A leucine at the start of a helix is the landmark of this site on the target, a DUF4188 domain-containing protein from Alphaproteobacteria. Both helices of a 69-residue minibinder lean against it.

Target sequence: MQMDGRAATARATVDLSGYPDLVMVLLGFRVGSLRGLPALMRIGRGLATISRTPPDGLLGNDGMMFAWNHVGIRHYWRDLDSLGRFTRSAPHSGWWRDFLSDRHGCGFWHEAYSAKGGIEAIYVGIDAPVGLGTFAPARWPEGPFLSSRDRLMADARERRNGAA

Starting binder: SRRRRAIEERAEELLEMFVKELEDAIRESIEEGASKKQLANSTSAPVAGLVMVVLLVKRELKDADDDDN

The predicted pose of the binder on its target:
């Protein structure tokens, strides 16, 4: 008699030793009115471009639905430098420029998780808390917390100091 | 009412736009020989947009009716 576990589950894990600088980013876009749908369309076009021609350093690109009016993207980046180059280039620079000019009744957020250390987030036009904001105290994005890089570096330092 | 008609006209415009985006995504995927996974990835945003038009229109029309007394 053989009790073969293959009928119950197939299980696997991964070896991440080749990715010491891995950065995972969750991005969310919440549409509150019909006015926001052209922005959704533009983001969709950019995602299609990314799927056809992945930026250097992009390891994974997954679409997600947080709710019927709240779409998301999960990115895996080899390191922070590759992520930084992407955020300063098209199509991301175009998305950000358009959003800064007019939110169109939409909210945007991201949360970045660095394997090297540090977690940071930003929430723009988000009326009800999401993600880390559902449990972590809010903080003004100013001074040493103004940019994503500053927030990430500040959090990494705090974690090293707190461990002491 | 004028408000209701404006909402419906905007919704029609958005539906046409997302249908065109979906058609373009499918056509490009076929022309490029895209895999089924690549096709699903390229059409997901237009499909989400079509669903959102329907649900947001329904909510905005209800809000317009409630506000009209």
């Amino acid at each position: 008699m053989q009790m073969d576990g293959r009928a119950a589950t197939a299980r696997a894990t991964v070896d991440l030793s080749g990715y010491p600088d891995l950065v995972m980013v969750l991005l969310g876009f919440r549409v509150g009115s019909l006015r926001g749908l052209p922005a959704l369309m533009r983001i969709g076009r950019g995602l299609a471009t990314i799927s056809r021609t992945p930026p250097d350093g992009l390891l994974g690109n997954d679409g997600m639905m947080f709710a019927w009016n709240h779409v998301g993207i999960r990115h895996y980046w080899r390191d922070l430098d590759s992520l930084g180059r992407f955020t300063r280039s098209a199509p991301h620079s175009g998305w950000w420029r358009d959003f800064l000019s007019d939110r169109h009744g939409c909210g945007f957020w991201h949360e970045a998780y660095s394997a090297k250390g540090g977690i940071e987030a930003i929430y723009v036009g988000i009326d009800a808390p999401v993600g880390l904001g559902t449990f972590a105290p809010a903080r003004w994005p100013e001074g040493p917390f103004l940019s994503s890089r500053d927030r990430l570096m500040a959090d990494a330092r705090e974690r090293r100091n707190g461990a002491a | 009412s004028r408000r209701r008609r404006a909402i419906e006209e905007r919704a029609e415009e958005l539906l046409e736009m997302f249908v065109k985006e979906l058609e373009d995504a499918i056509r490009e995927s076929i022309e490029e020989g895209a895999s089924k996974k690549q096709l699903a990835n390229s059409t997901s945003a237009p499909v989400a947009g079509l669903v959102m038009v329907v649900l947001l229109v329904k909510r905005e029309l209800k809000d317009a009716d409630d506000d009209d007394n």

All structures and binding outcomes here are computed predictions, with nothing measured experimentally. Each candidate mutates the binder and is compared with the reference, the best design so far.

## Candidate 1: Phe18Val

Phe18, on binder helix 1, rests against target Leu37 and Met41. Is binding up, down or flat after Phe18Val?

Flat, by prediction. Val18 keeps only Met41, but binder Met17 now reaches target Leu37 and Pro38, which may compensate. The start remains the reference.

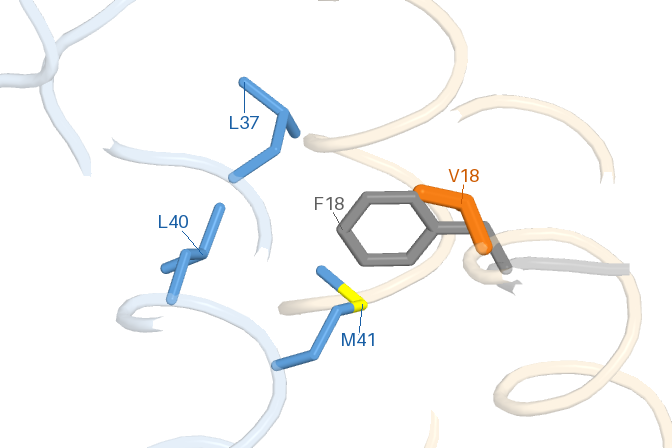
Phe18Val, with the old side chain gray, the new one orange, and target Leu37, Leu40 and Met41 blue. Throughout, dashed lines are the polar contacts of just the one model drawn; the text counts only contacts that most of the models share.

## Candidate 2: Leu56Gly

Leu56, on binder helix 2, nestles among target Ser33, Leu34, Leu37 and Trp68. Does Leu56Gly sacrifice binding strength?

Yes, predicted strength falls sharply, and no reliable complex emerges. Glycine probably both empties a hydrophobic contact and loosens the helix.

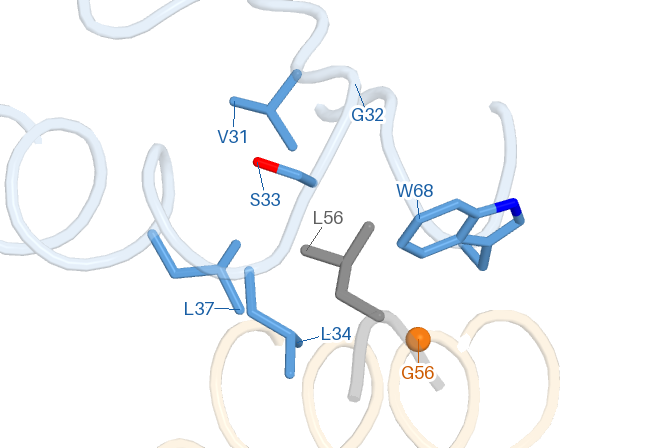
Leu56Gly beside target Ser33, Leu34, Leu37 and Trp68.

## Candidate 3: Val57Thr

Val57, on binder helix 2, touches target Leu34. If Val57Thr were the only difference from the reference, would binding remain the same?

No, it is predicted to increase, and this becomes the reference. The more polar Thr57 only grazes Leu34, while distant binder Glu32 gains a salt bridge to target Arg52. The local contacts do not explain the gain.

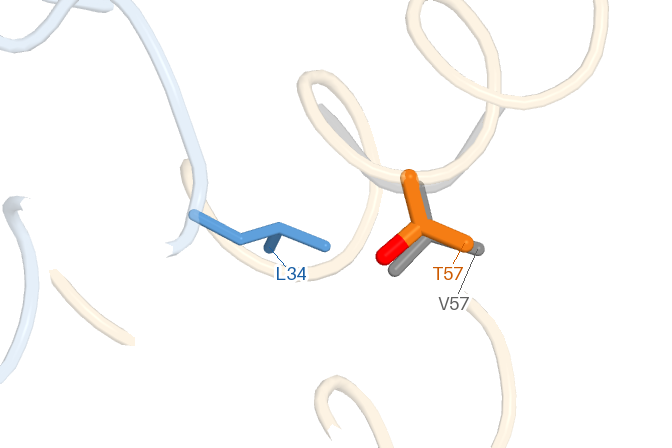
Val57Thr beside target Leu34.

## Candidate 4: Ser42Asn

Ser42, on binder helix 2, has no lasting contact with the target. Is Ser42Asn favourable or unfavourable for binding?

Neither; it looks neutral in the prediction and is set aside. Asn42 brushes target Ala48 and Ser51, probably too lightly to matter.

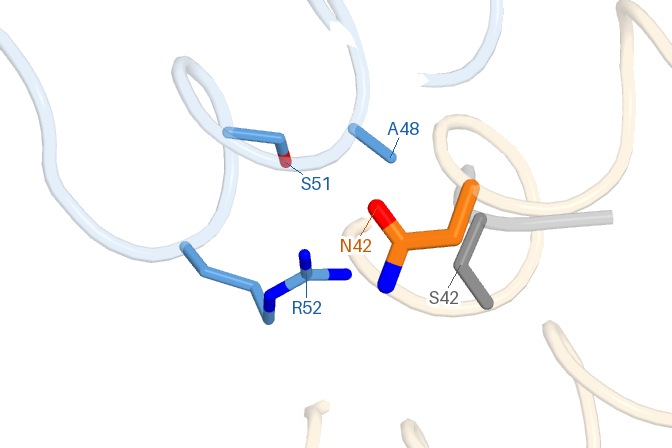
Ser42Asn near target Ala48, Ser51 and Arg52.

## Candidate 5: Phe18Leu

The ring of binder Phe18 lies against target Leu37 and Met41. Does Phe18Leu send binding up or down, or leave it flat?

Predicted binding goes down, so Phe18 stays. Leu18 holds Met41, but both it and binder Leu56 lose Leu37. Valine gives up the same contacts, yet there binder Met17 fills in, which may account for the difference.

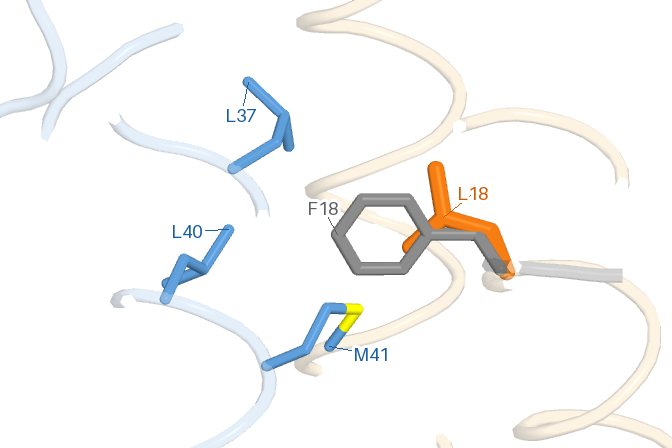
Phe18Leu with target Leu37, Leu40 and Met41.

## Candidate 6: Val53Ile

Val53, on binder helix 2, meets target Leu37. Does Val53Ile cost binding strength?

No, predicted strength improves, and Ile53 joins the reference. It still meets Leu37, and its extra carbon may fill the space more snugly. Other shifts blur that explanation: binder Asn41 gains a hydrogen bond to target Ser51, while binder Met52 leaves Leu37 and the salt bridges to target Arg52 disappear.

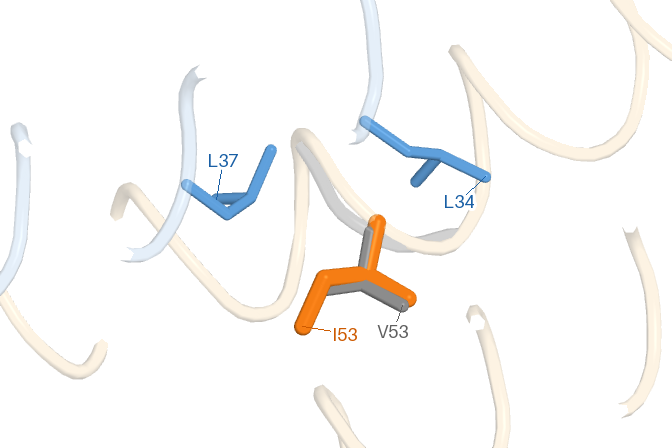
Val53Ile beside target Leu34 and Leu37.

## Candidate 7: Arg10Trp + Ser42Asn + Ser44Leu

In the reference binder, Arg10 on helix 1 and Ser44 on helix 2 have no steady partners, and Ser42 grazes target Ala48. Would binding stay the same with Arg10Trp + Ser42Asn + Ser44Leu?

No, it is predicted to increase, and all three are carried forward. Trp10 lies against target Leu34 and Pro38 and hydrogen-bonds to the Leu34 backbone. Leu44 covers target Gly63, Met64, Met65 and Val71, while Asn42 barely reaches the target. Binder Glu28 and Glu32 regain their salt bridges to target Arg52. Burying more hydrophobic surface is the likely benefit, though no single mutation can take the credit.

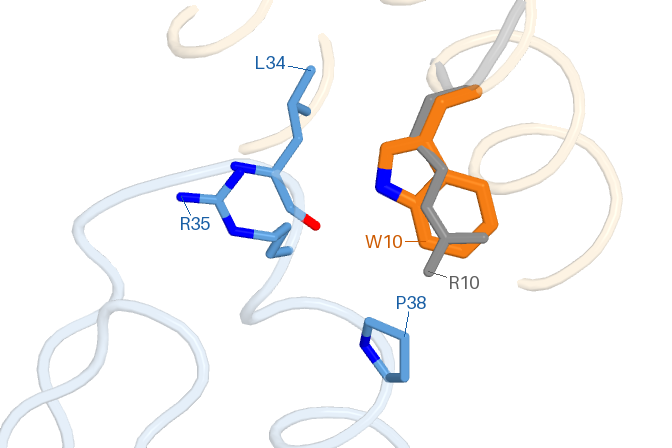
Arg10Trp with target Leu34, Arg35 and Pro38.

## Candidate 8: Leu14Arg + Glu28Lys + Gly49Met

On binder helix 1, Leu14 contacts target Leu34, Leu37 and Pro38, and Glu28 pairs with target Arg52. Gly49, on helix 2, skims target Leu37 and Leu40. Is Leu14Arg + Glu28Lys + Gly49Met favourable or unfavourable?

Strongly unfavourable for predicted binding. Arg14 finds no stable contact, Lys28 puts a positive charge beside Arg52, and Met49 presses on target Leu40 and Met41. Lost packing, repulsion and crowding could each contribute.

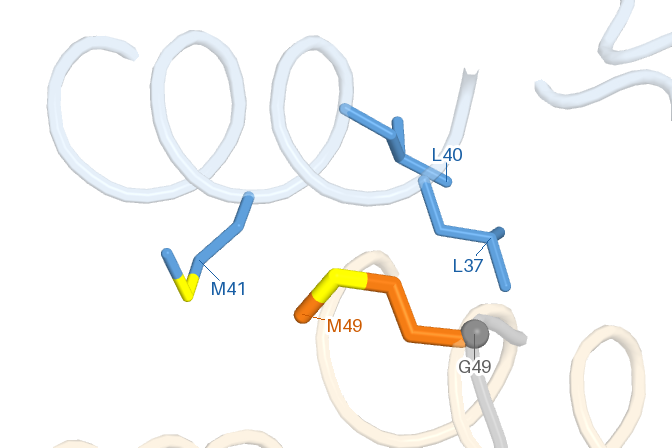
Gly49Met with target Leu37, Leu40 and Met41.

## Candidate 9: Leu14Trp

Binder Leu14 sits on target Leu34, Leu37 and Pro38. Up, down or flat: where is binding after Leu14Trp?

Flat, as computed, so Leu14 stays. Trp14 trades Leu34 for target Met41 and keeps the others, suggesting that this patch accepts a larger hydrophobic side chain without rewarding it.

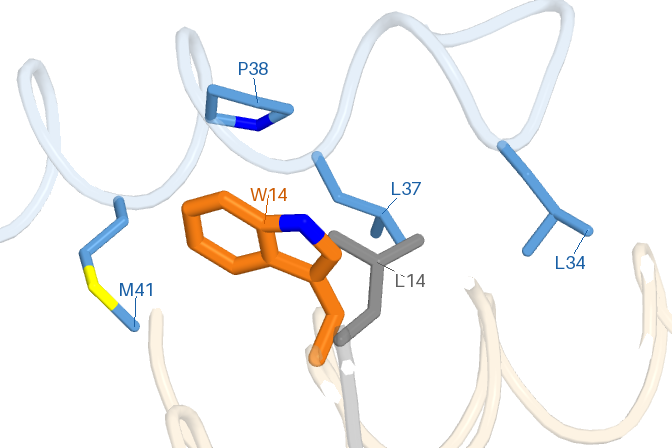
Leu14Trp with target Leu34, Leu37, Pro38 and Met41.

## Candidate 10: Asn41Thr

Asn41, on binder helix 2, hydrogen-bonds to the backbone of target Asn61 and Gly63. Does Asn41Thr sacrifice binding strength?

No, predicted strength is preserved, and the reference stands. Thr41 loses those bonds and only brushes target Leu47 and Gly63. The bonds may be worth little more than those the same groups can make with water.

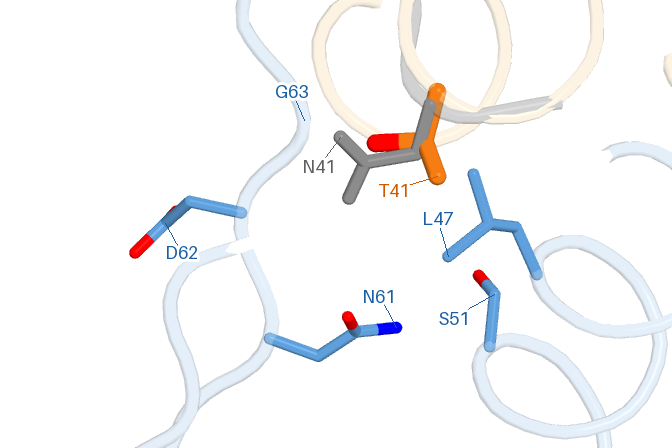
Asn41Thr near target Leu47, Asn61 and Gly63.

## Candidate 11: Leu55Ile

Leu55, on binder helix 2, leans on Trp68 in a target loop. With Leu55Ile as the only difference, would binding remain the same?

Yes, it is expected to stay about the same, and Leu55 is retained. Ile55 also meets Trp68, whose broad ring seems to accept either shape.

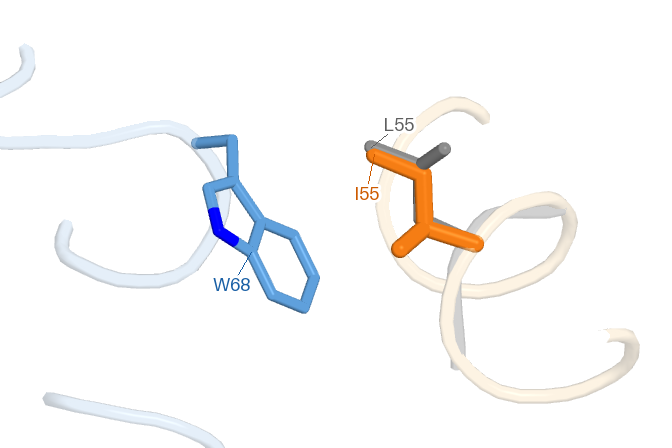
Leu55Ile beside target Trp68.

## Candidate 12: Ile7Pro + Leu14Ile + Leu56Met

Binder Ile7, on helix 1, grazes target Leu34. Binder Leu14 covers target Leu34, Leu37 and Pro38, and binder Leu56 meets target Ser33, Leu34 and Trp68. Does Ile7Pro + Leu14Ile + Leu56Met favour or disfavour binding?

The prediction disfavours it heavily. Pro7 and Ile14 lose Leu34, while Met56 keeps its partners and adds target Val31. Proline may disrupt the helix, but the effects cannot be separated.

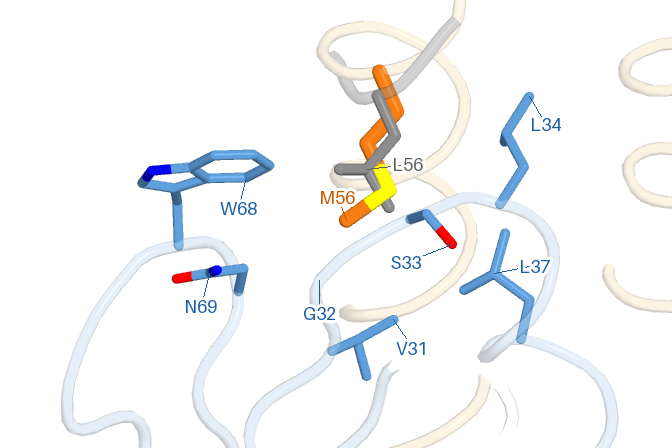
Leu56Met with target Val31, Ser33, Leu34 and Trp68.

## Candidate 13: Glu16Lys + Lys36Pro + Ala45Phe

Binder Glu16 on helix 1 and Lys36 on helix 2 make no regular contact, and binder Ala45 just reaches target Leu40 and Gly44. Is binding up, down or flat after Glu16Lys + Lys36Pro + Ala45Phe?

Predicted binding is flat, and none is kept. Lys16 and Pro36 remain unengaged, while Phe45 spreads across target Leu40, Ile43, Gly44, Leu47, Val71 and Ile73. Either that packing adds little or the other mutations offset it.

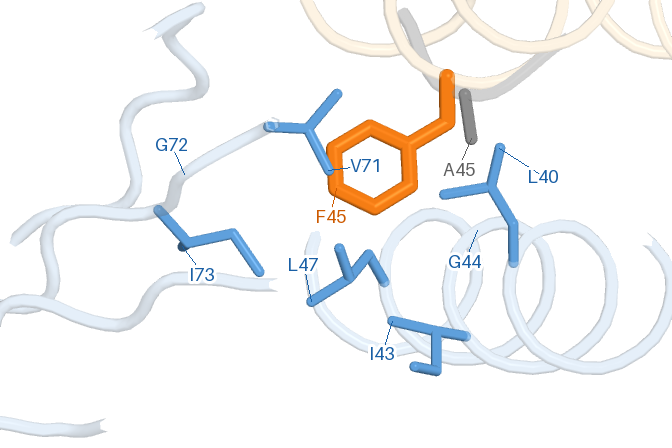
Ala45Phe with target Leu40, Ile43, Gly44, Leu47, Val71 and Ile73.

## Candidate 14: Glu60Phe

Glu60, on binder helix 2, touches target Leu34 and hydrogen-bonds to its backbone. Does Glu60Phe give up binding strength?

Yes, the predicted loss is large. Phe60 contacts target Ser33 and Leu34 but cannot form the bond, and binder Trp10 loses target Pro38. That bond also vanishes with Phe18Val at no evident cost, so a bulky nonpolar ring beside the backbone may be part of the problem.

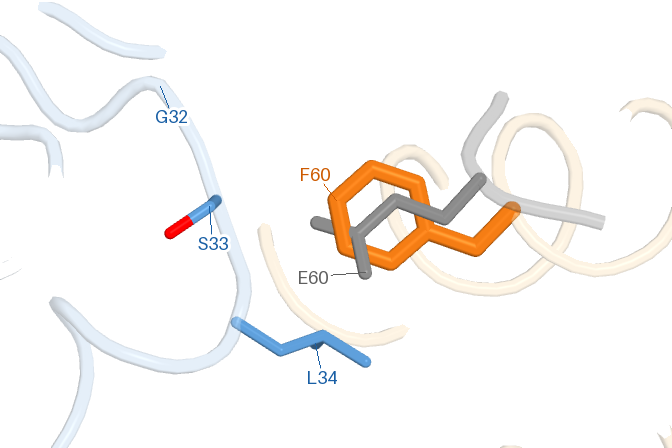
Glu60Phe beside target Gly32, Ser33 and Leu34.

## Candidate 15: Lys37Arg

Lys37, on binder helix 2, forms a salt bridge with target Asp62. Would binding be unchanged by Lys37Arg alone?

Yes, modelled binding is about the same, and Lys37 stays. Arg37 keeps the charge but only skims target Asn61 and Asp62, suggesting that the bridge contributes little.

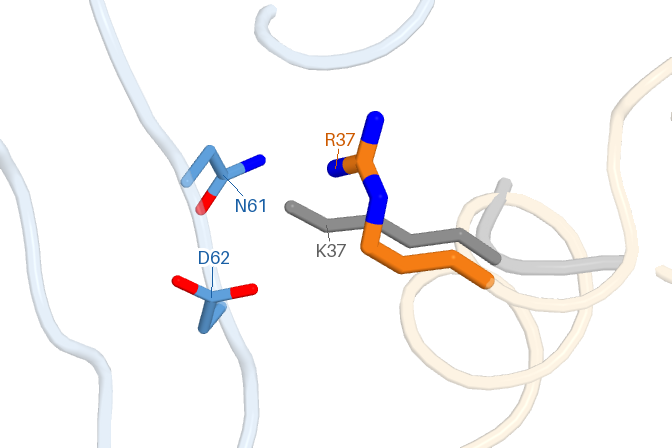
Lys37Arg near target Asn61 and Asp62.

## Candidate 16: Ile7Leu + Leu14Phe + Glu21Arg

Along binder helix 1, Ile7 brushes target Leu34, and Leu14 covers target Leu34, Leu37 and Pro38. Binder Glu21 touches target Met41 and forms a salt bridge with target Arg45. Is Ile7Leu + Leu14Phe + Glu21Arg favourable or unfavourable?

Very unfavourable, by prediction, with no trustworthy structure to inspect. Repulsion between Arg21 and Arg45 is plausible, especially as position 14 tolerates tryptophan, but none of these mutations is tested alone.

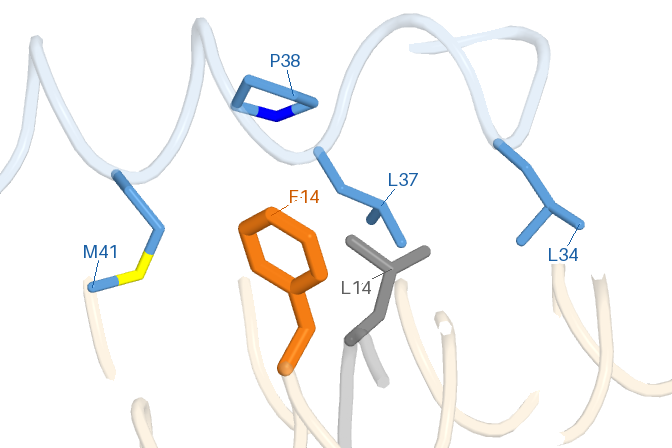
Leu14Phe with target Leu34, Leu37, Pro38 and Met41.

## What this target wants

Candidate 7 is the best overall, carrying Arg10Trp + Ser42Asn + Ser44Leu + Val53Ile + Val57Thr. Its predicted binding is far better than the start's, and its interface is modelled with confidence.

Final binder: SRRRRAIEEWAEELLEMFVKELEDAIRESIEEGASKKQLANNTLAPVAGLVMIVLLTKRELKDADDDDN

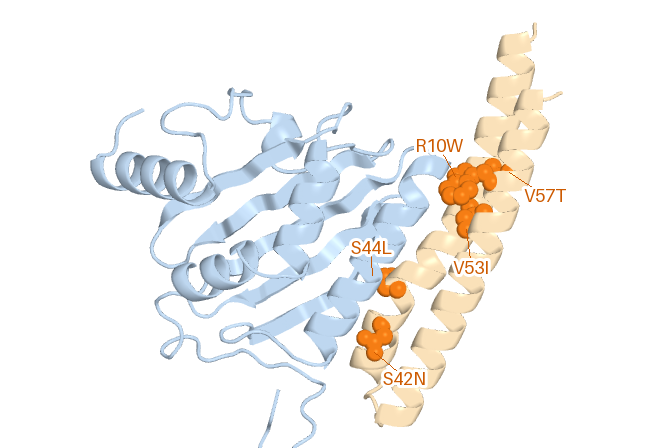
The final complex, with the target pale blue, the binder pale orange and side chains that differ from the start as orange spheres.

The predictions favour hydrophobic cover over target Leu34, Leu37, Pro38 and Met41, supplied by leucine or tryptophan at binder position 14, phenylalanine at 18 and isoleucine at 53. Binder Met52, Leu55 and Leu56 extend that cover to target Trp68. Trp10 and Leu44, favoured as a group with Asn42, widen it along the target's helix and onto its strands.

Among polar residues, the favoured binder has Thr57 beside target Leu34, Glu60 at that residue's backbone, and glutamates at 21, 28 and 32 facing target Arg45 and Arg52. The polar contacts of binder positions 37 and 41 appear more forgiving.

The predictions argue most clearly against glycine at binder position 56 and phenylalanine at 60, and less strongly against leucine at 18. With less certainty, since these come in combinations, they also discourage a charge at 14, proline within helix 1 and positive side chains opposite the target's arginines.